The starting design was a 71-residue helical minibinder, modelled with its third helix lying across a strand and a helix of arsenate reductase from a Planctomycetota bacterium. All structures and outcomes here came from computation, not laboratory measurement.

Target: MDNVFIHLGTCNTCKKIWQQLGAKAQKKLTQRELKSAPLKPGEVDALKKLAGSYEALFSRRSQQIKKLGLDVKSFGEKDFRKYILEHYSFLKRPVVVVDGNIFIGNAKAAVDGAKAAL

Starting design: HHHHHHSQKEQVKKLLKKLEKLFKKSKASKKFEKKAKKIVKKNLKKYSLQQAKNELYALLYEFRKYQKHHQ

Folding the sequences together gives this model.
């Protein structure tokens, strides 16, 4: 998992960030769309290795949390990994990997960091 | 897990040193050196090493923009 922009095609935030990353991203990064190409367990594990934890990859904003009645406060790393693998909405979006450096989500530091690594 | 934290801590420290050297070569840069040290100090205290890396890269981006406009 390197030089990749991991996103969901219907995610407007992901579309905006892709435009913000500009021509360097288009030249260097491969897009990975989560519905058409879901992440395999080994790929999620590779992202965890870069991010330091599965919790760092986990979206606390997923509507599936309420729908499934999940108690995220009790989650350990095994729980975060399980749910990221079960449904794409549990992965924070976008995930950008540039030369082994991971940038997660839509915070200004993550987007600007990705720009600097490109 | 503890091994991964050690490796990320070393990566953060190496990145900080690299940025400090880069900033010192620029006439503009005591402000950026101070910001970089604050980022690392804050995020080591919180055990948020990935956030430290993100923020250091974001600071590098701001530095490059500053150089383009203030040379």
């Amino acid at each position: 998992m390197d030089n990749v922009f991991i996103h969901l095609g219907t995610c407007n935030t992901c579309k905006k960030i892709w435009q913000q990353l500009g021509a360097k991203a288009q030249k260097k990064l491969t897009q990975r769309e989560l519905k058409s190409a879901p992440l395999k367990p080994g790929e999620v594990d590779a992202l965890k290795k870069l991010a330091g934890s599965y919790e760092a990859l986990f979206s606390r904003r997923s509507q599936q949390i309420k729908k499934l009645g999940l108690d995220v406060k009790s989650f350990g790393e095994k729980d975060f990994r399980k749910y990221i693998l079960e449904h794409y909405s549990f992965l924070k979006r976008p995930v950008v990997v540039v030369d082994g450096n991971i940038f997660i989500g839509n915070a200004k530091a993550a987007v600007d960091g990705a720009k600097a690594a490109l | 897990h503890h091994h991964h934290h050690h490796s990320q801590k070393e990566q953060v420290k190496k990145l900080l040193k690299k940025l400090e050297k880069l900033f010192k070569k620029s006439k503009a840069s005591k402000k950026f050196e101070k910001k970089a040290k604050k980022i690392v100090k804050k995020n080591l205290k919180k055990y948020s090493l990935q956030q430290a890396k993100n923020e250091l890269y974001a600071l590098l981006y701001e530095f490059r923009k500053y150089q383009k406009h203030h040379q």

The binder's Gln50, Asn54 and Tyr57 met the target strand at Asn101 to Phe103. Tyr57, Ala58, Leu60, Tyr61 and Arg64 lined the target helix from Ala109 to Ala117. On the binder's first helix, His4 and Gln8 reached the target's Lys49 and Leu50.

The first substitution was Glu62 to Gln, removing a negative charge near the target's Asp112. Set against the starting design, this variant was predicted to be an equivalent binder. Gln62 hydrogen-bonded to Asp112, but relieving the repulsion apparently mattered little, and Glu62 stayed.

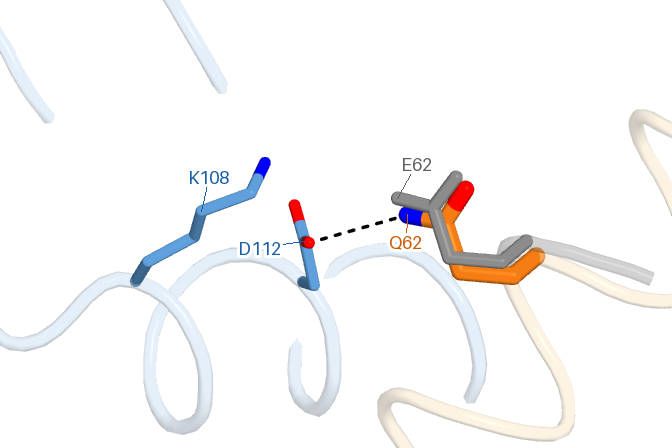
Glu62 to Gln beside the target's Lys108 and Asp112, with the old side chain gray, the new one orange and target residues blue. The close-ups each come from a single predicted structure, whose polar contacts are dashed; some don't hold up in repeat predictions, and the text doesn't count them.

Gln50 to Asp, Lys53 to Met and Glu62 to Phe came together. Gln50 had touched the target's Ala51 and Ile102, hydrogen-bonding to the latter's backbone; Lys53 had no steady contact, and Glu62 lay near Asp112. This variant was predicted to bind more weakly than the starting design. It could not be placed reliably on the target, leaving the cause unknown.

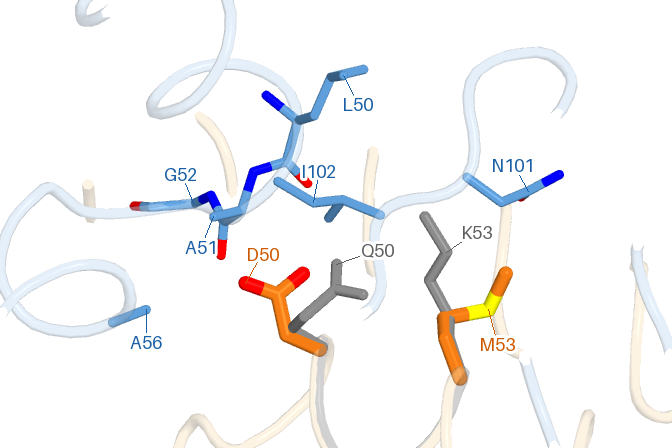
Gln50 to Asp and Lys53 to Met, overlaid on the earlier pose near the target's Ala51, Asn101 and Ile102.

Tyr57 to Phe altered a ring that hydrogen-bonded to the target's Asn101 and packed against it, Phe103, Gly113, Ala116 and Ala117. Introducing it greatly raised predicted affinity, and it was kept. Phe57 lost the hydrogen bond and Ala116, while the binder's Asn54 gained Ala109 and a hydrogen bond to Ile102's backbone, Tyr61 gained Ala116, and Gln50 lost its packing. This largely nonpolar patch probably accommodated a ring better without a hydroxyl to bury.

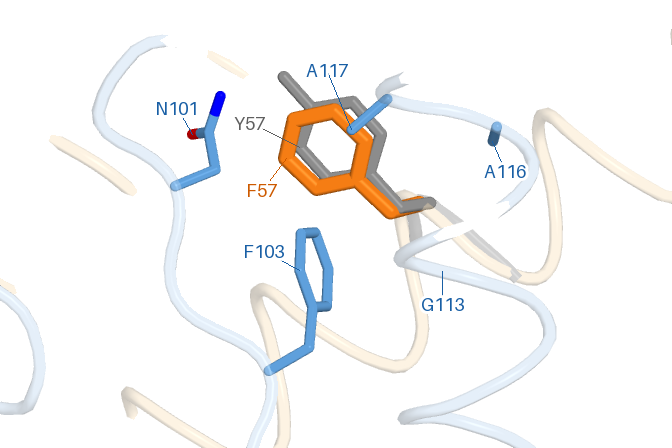
Tyr57 to Phe among the target's Asn101, Phe103, Gly113, Ala116 and Ala117.

His2 to Ile and Ser7 to Arg, both at positions without steady contacts, accompanied Gln50 to Asn, where Gln hydrogen-bonded to the backbone of the target's Ile102. Against the best design so far, this variant was a stronger predicted binder, and all three were retained. Only Asn50 made a steady contact, resting on the target's Ala51. Its shorter side chain may have fitted better, though no substitution was isolated.

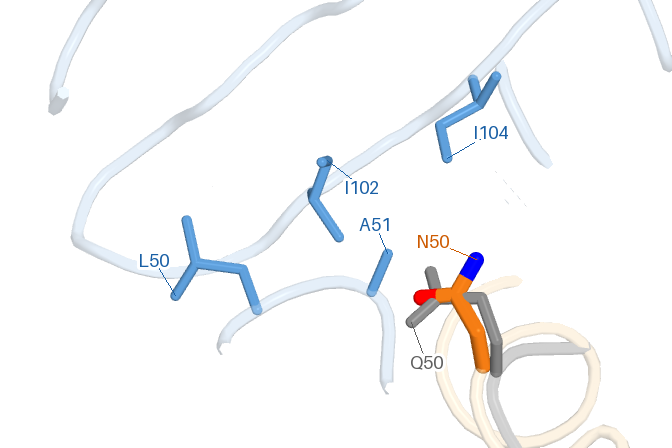
Gln50 to Asn near the target's Leu50, Ala51, Ile102 and Ile104.

Another variant combined Gln8 to Leu, Phe57 to Leu and Ala58 to Ser. Gln8 had hydrogen-bonded to the backbone of the target's Lys49 and touched Gly52, Phe57 covered the Phe103 patch, and Ala58 met Ala109 and Asp112. Modelled binding was much weaker. Leu8 only grazed the target, Leu57 lost Asn101 and Ala117, and Ser58 lost Asp112. Any of these losses could have outweighed a new hydrogen bond from the binder's Lys53 to Asn101.

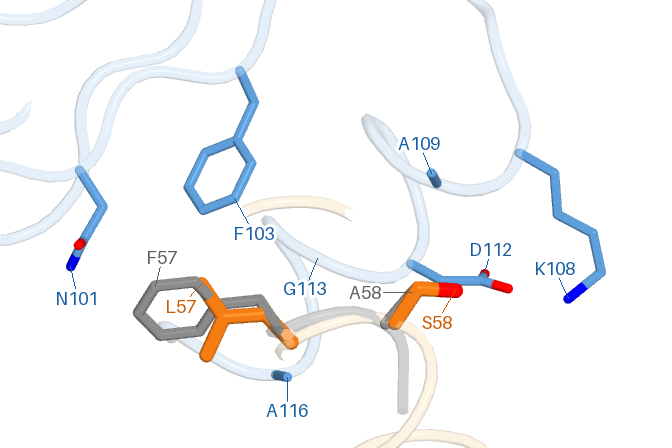
Phe57 to Leu and Ala58 to Ser near the target's Phe103, Ala109, Asp112 and Gly113.

Tyr61 to Ile replaced a ring lying against the target's Asp112 and Lys115. It sharply lowered predicted affinity, and no dependable binding arrangement emerged. Isoleucine, branched close to the backbone, may have been unable to lie along those side chains as a flat ring could.

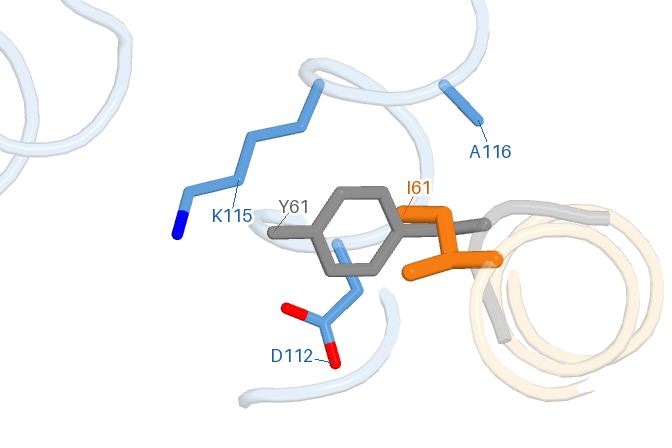
Tyr61 to Ile beside the target's Asp112, Lys115 and Ala116.

Asn54 to Thr changed a residue that touched the target's Phe103 and hydrogen-bonded to Ile102's backbone. The variant was a stronger binder in the predictions and became the best design so far. Thr54 instead packed against the target's Ala109 and Ala110, suggesting that nonpolar contact served better here than the hydrogen bond.

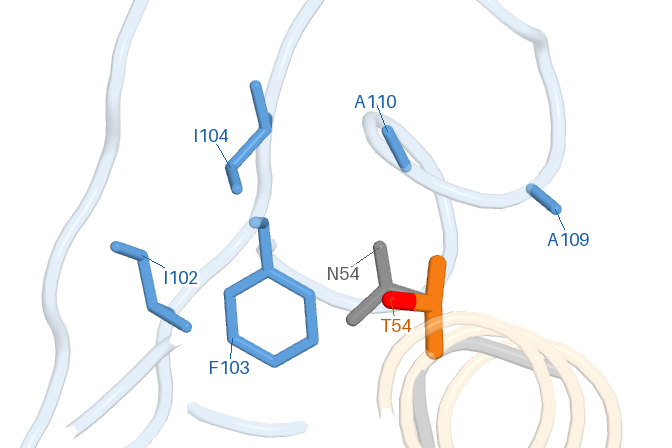
Asn54 to Thr near the target's Ile102, Phe103, Ala109 and Ala110.

Val40 to Ala fell in the binder's second helix, with no steady target contact. This variant was expected to bind more weakly. Ala40 made no steady contact either, so the interface offered no explanation; the binder's own packing may have suffered.

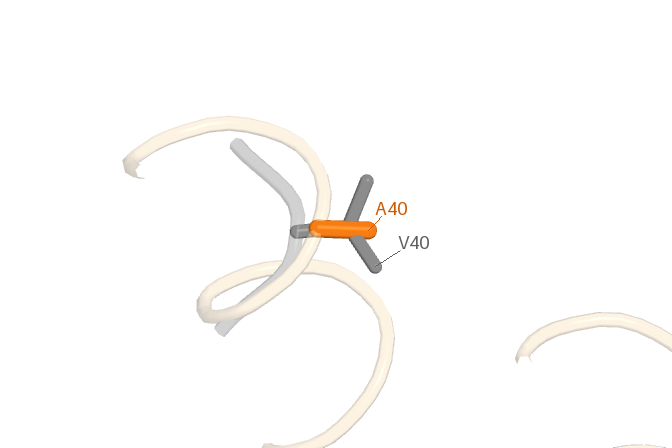
Val40 to Ala, with no target residue close enough to draw.

Tyr61 to His put a smaller ring where tyrosine met the target's Asp112 and Lys115. Predicted affinity held about level, and Tyr61 remained. His61 kept both partners, suggesting that a flat shape mattered more than ring size.

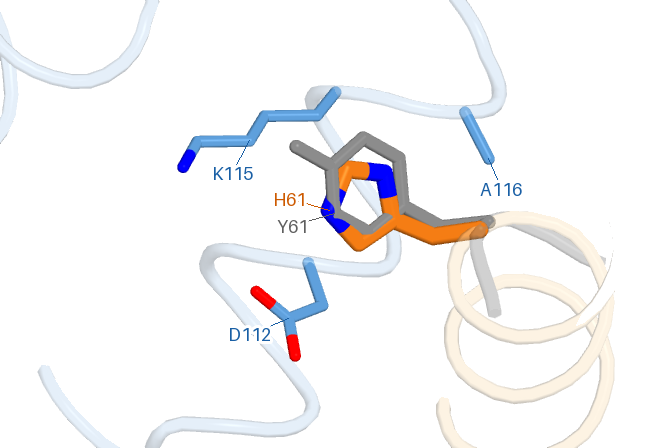
Tyr61 to His beside the target's Asp112, Lys115 and Ala116.

Thr54 to Met lengthened the side chain resting on the target's Ala109 and Ala110. The variant was a roughly equivalent predicted binder, so Thr54 stayed. Met54 traded Ala109 for Phe103, apparently an equally useful nonpolar contact.

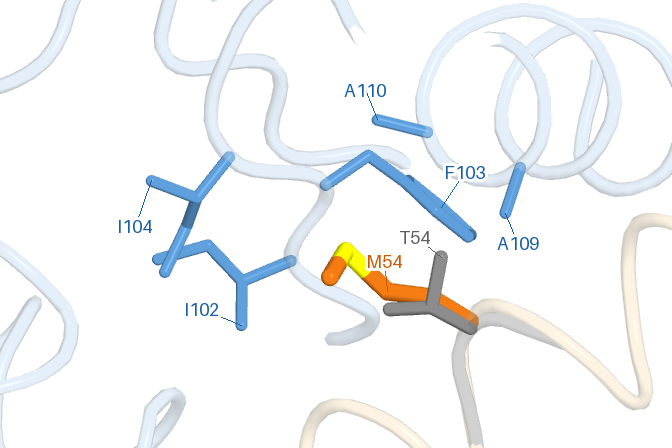
Thr54 to Met near the target's Phe103, Ala109 and Ala110.

Arg7 to Tyr, Gln8 to Thr and Asn50 to Lys were tried together. Arg7 had brushed the target's Lys49, Gln8 hydrogen-bonded to the backbone of Lys49 and Leu50 and touched Gly52, and Asn50 met Ala51. Computed binding was far weaker. Lys50 extended to the target's Ile102 and Ile104, but Tyr7 and Thr8 made no steady contact. Losing Gln8's hydrogen bonds was a plausible cause, as was placing a charge among nonpolar residues.

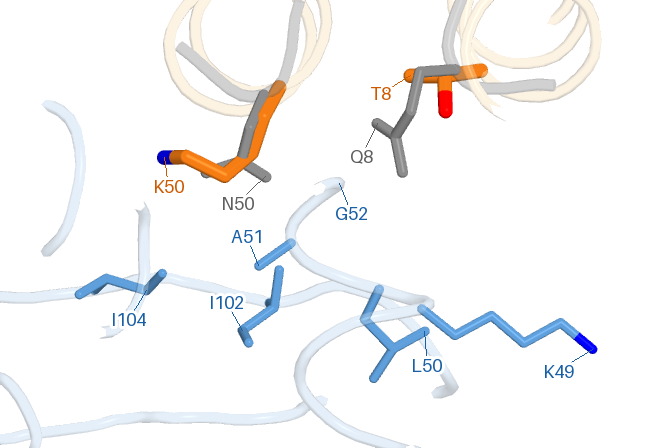
Asn50 to Lys and Gln8 to Thr near the target's Lys49, Leu50, Ala51 and Ile102.

Ala58 to Tyr enlarged a residue tucked against the target's Ala109 and Asp112. It lowered predicted affinity. Tyr58 kept both and added the target's Lys108, but the binder's Glu62 now lay near Asp112. The ring may have shifted the helix, bringing like charges together.

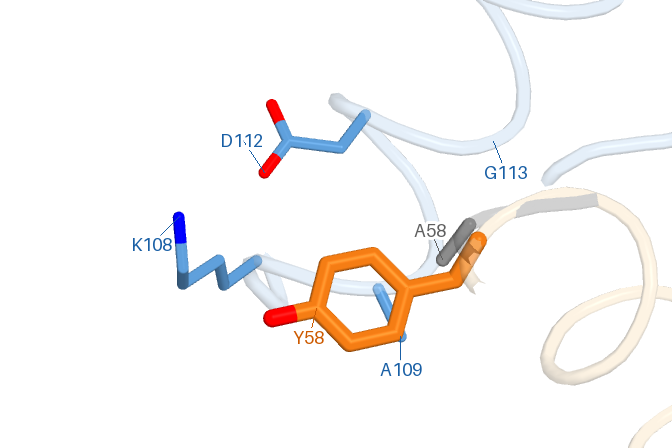
Ala58 to Tyr beside the target's Lys108, Ala109 and Asp112.

Ala58 to Asn placed an amide at that same contact with the target's Ala109 and Asp112. This variant was a much weaker predicted binder. Asn58 retained only Ala109, the binder's Glu62 again approached Asp112, and Gln8 lost its hydrogen bond to Leu50. Since Asn fared worse than the larger Tyr, polarity probably mattered as well as size.

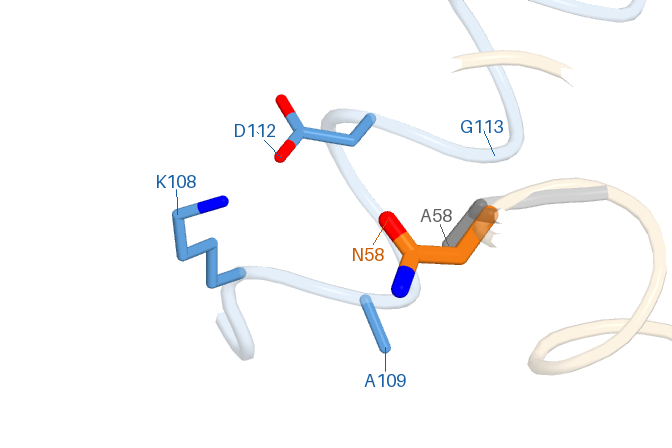
Ala58 to Asn beside the target's Lys108, Ala109 and Asp112.

His1 to Arg, Gln8 to Thr and Ala58 to Gly followed. His1 had no steady contact, Gln8 held the target's backbone at Lys49 and Leu50, and Ala58 met Ala109 and Asp112. The combination was predicted to bind more weakly. Arg1 and Thr8 lacked steady contacts, Gly58 scarcely reached the target helix, and Glu62 neared Asp112. Lost hydrogen bonds, lost packing and glycine's flexibility could each have contributed.

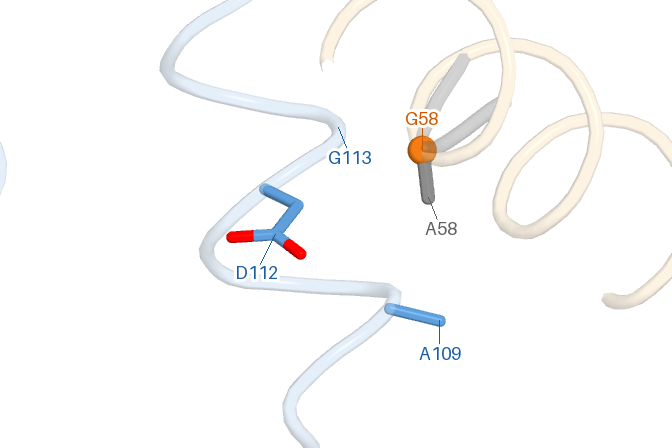
Ala58 to Gly near the target's Ala109, Asp112 and Gly113.

Arg7 to Trp, Phe57 to Leu and Tyr61 to Leu altered the light contact with the target's Lys49 and the rings on its Phe103 patch and on Asp112 and Lys115. Together they cut predicted affinity steeply. Trp7 had no steady contact, Leu57 lost Ala117, and Gln8 lost its backbone hydrogen bonds, although Leu61 kept its partners. The leucines perhaps seated the binder less well than rings, but their effects were not separated.

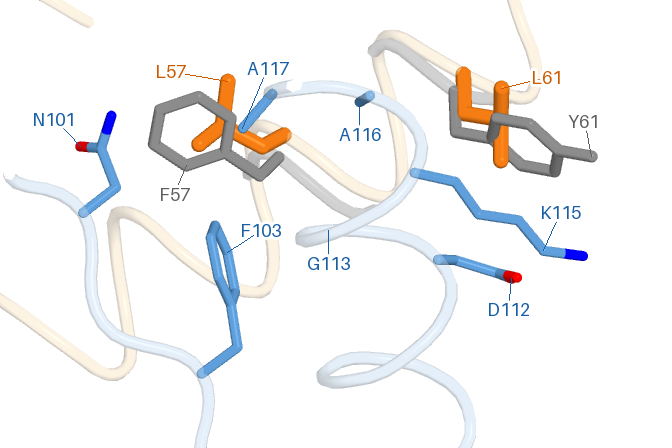
Phe57 to Leu and Tyr61 to Leu near the target's Phe103, Asp112, Lys115 and Ala117.

Arg7 to Gln removed a charge that only skimmed the target's Lys49. The variant was an approximately equivalent predicted binder, and Arg7 stayed. Gln7 had no steady contact, suggesting that this position contributed little.

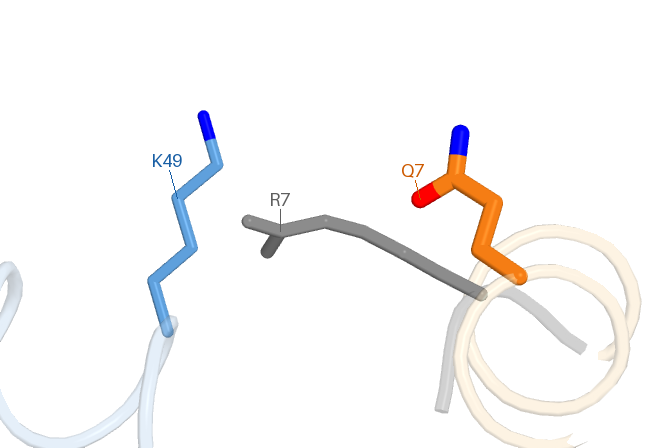
Arg7 to Gln near the target's Lys49.

Tyr61 to Phe took the hydroxyl off the ring lying on the target's Asp112 and Lys115. Modelled binding was about as strong as before, and Tyr61 was kept. Phe61 preserved both contacts, so the hydroxyl appeared dispensable.

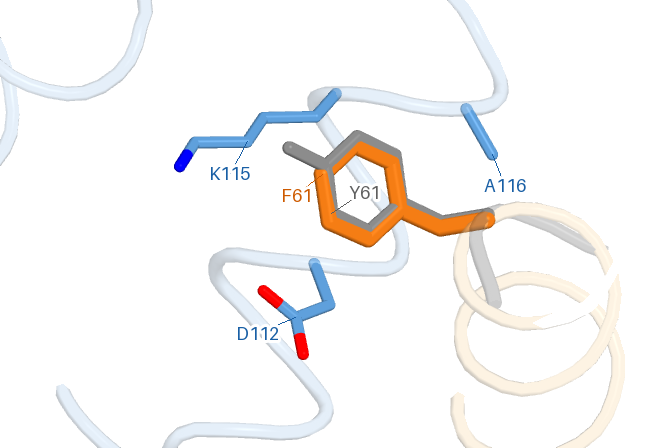
Tyr61 to Phe beside the target's Asp112, Lys115 and Ala116.

The best design overall carried His2 to Ile, Ser7 to Arg, Gln50 to Asn, Asn54 to Thr and Tyr57 to Phe. It was predicted to bind far more strongly than the start, with a confidently modelled interface.

Final design: HIHHHHRQKEQVKKLLKKLEKLFKKSKASKKFEKKAKKIVKKNLKKYSLNQAKTELFALLYEFRKYQKHHQ

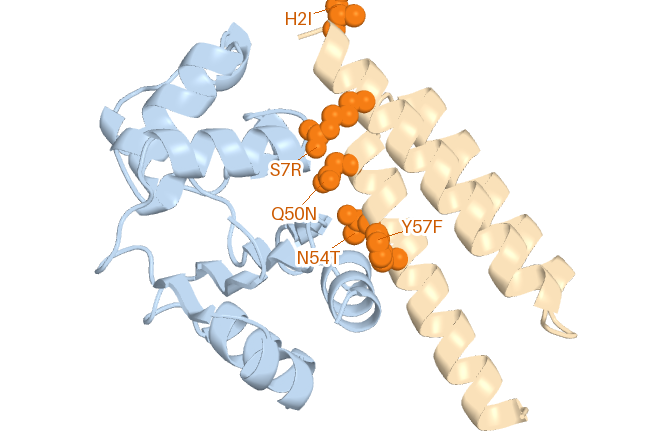
The final complex, with the target pale blue, the binder pale orange and side chains differing from the start as orange spheres.

Against this target, the predictions favored a binder helix presenting Phe at 57 to the Phe103 patch, Thr or Met at 54 beside Ala110, Ala at 58 against Ala109 and Asp112, and a flat ring (Tyr, Phe or His) at 61 along Asp112 and Lys115. Gln8's backbone hydrogen bonds and Asn50 on the target's Ala51 also looked worth keeping, though both were changed only in combinations. The binder's His4, on the target's Lys49, and Leu60 and Arg64, on Ala116, went untested. The predictions disfavored a hydroxyl on the ring at 57, Asn at 54, Tyr or Asn at 58, Ile at 61, and trimming Val40, even though it lay away from the interface.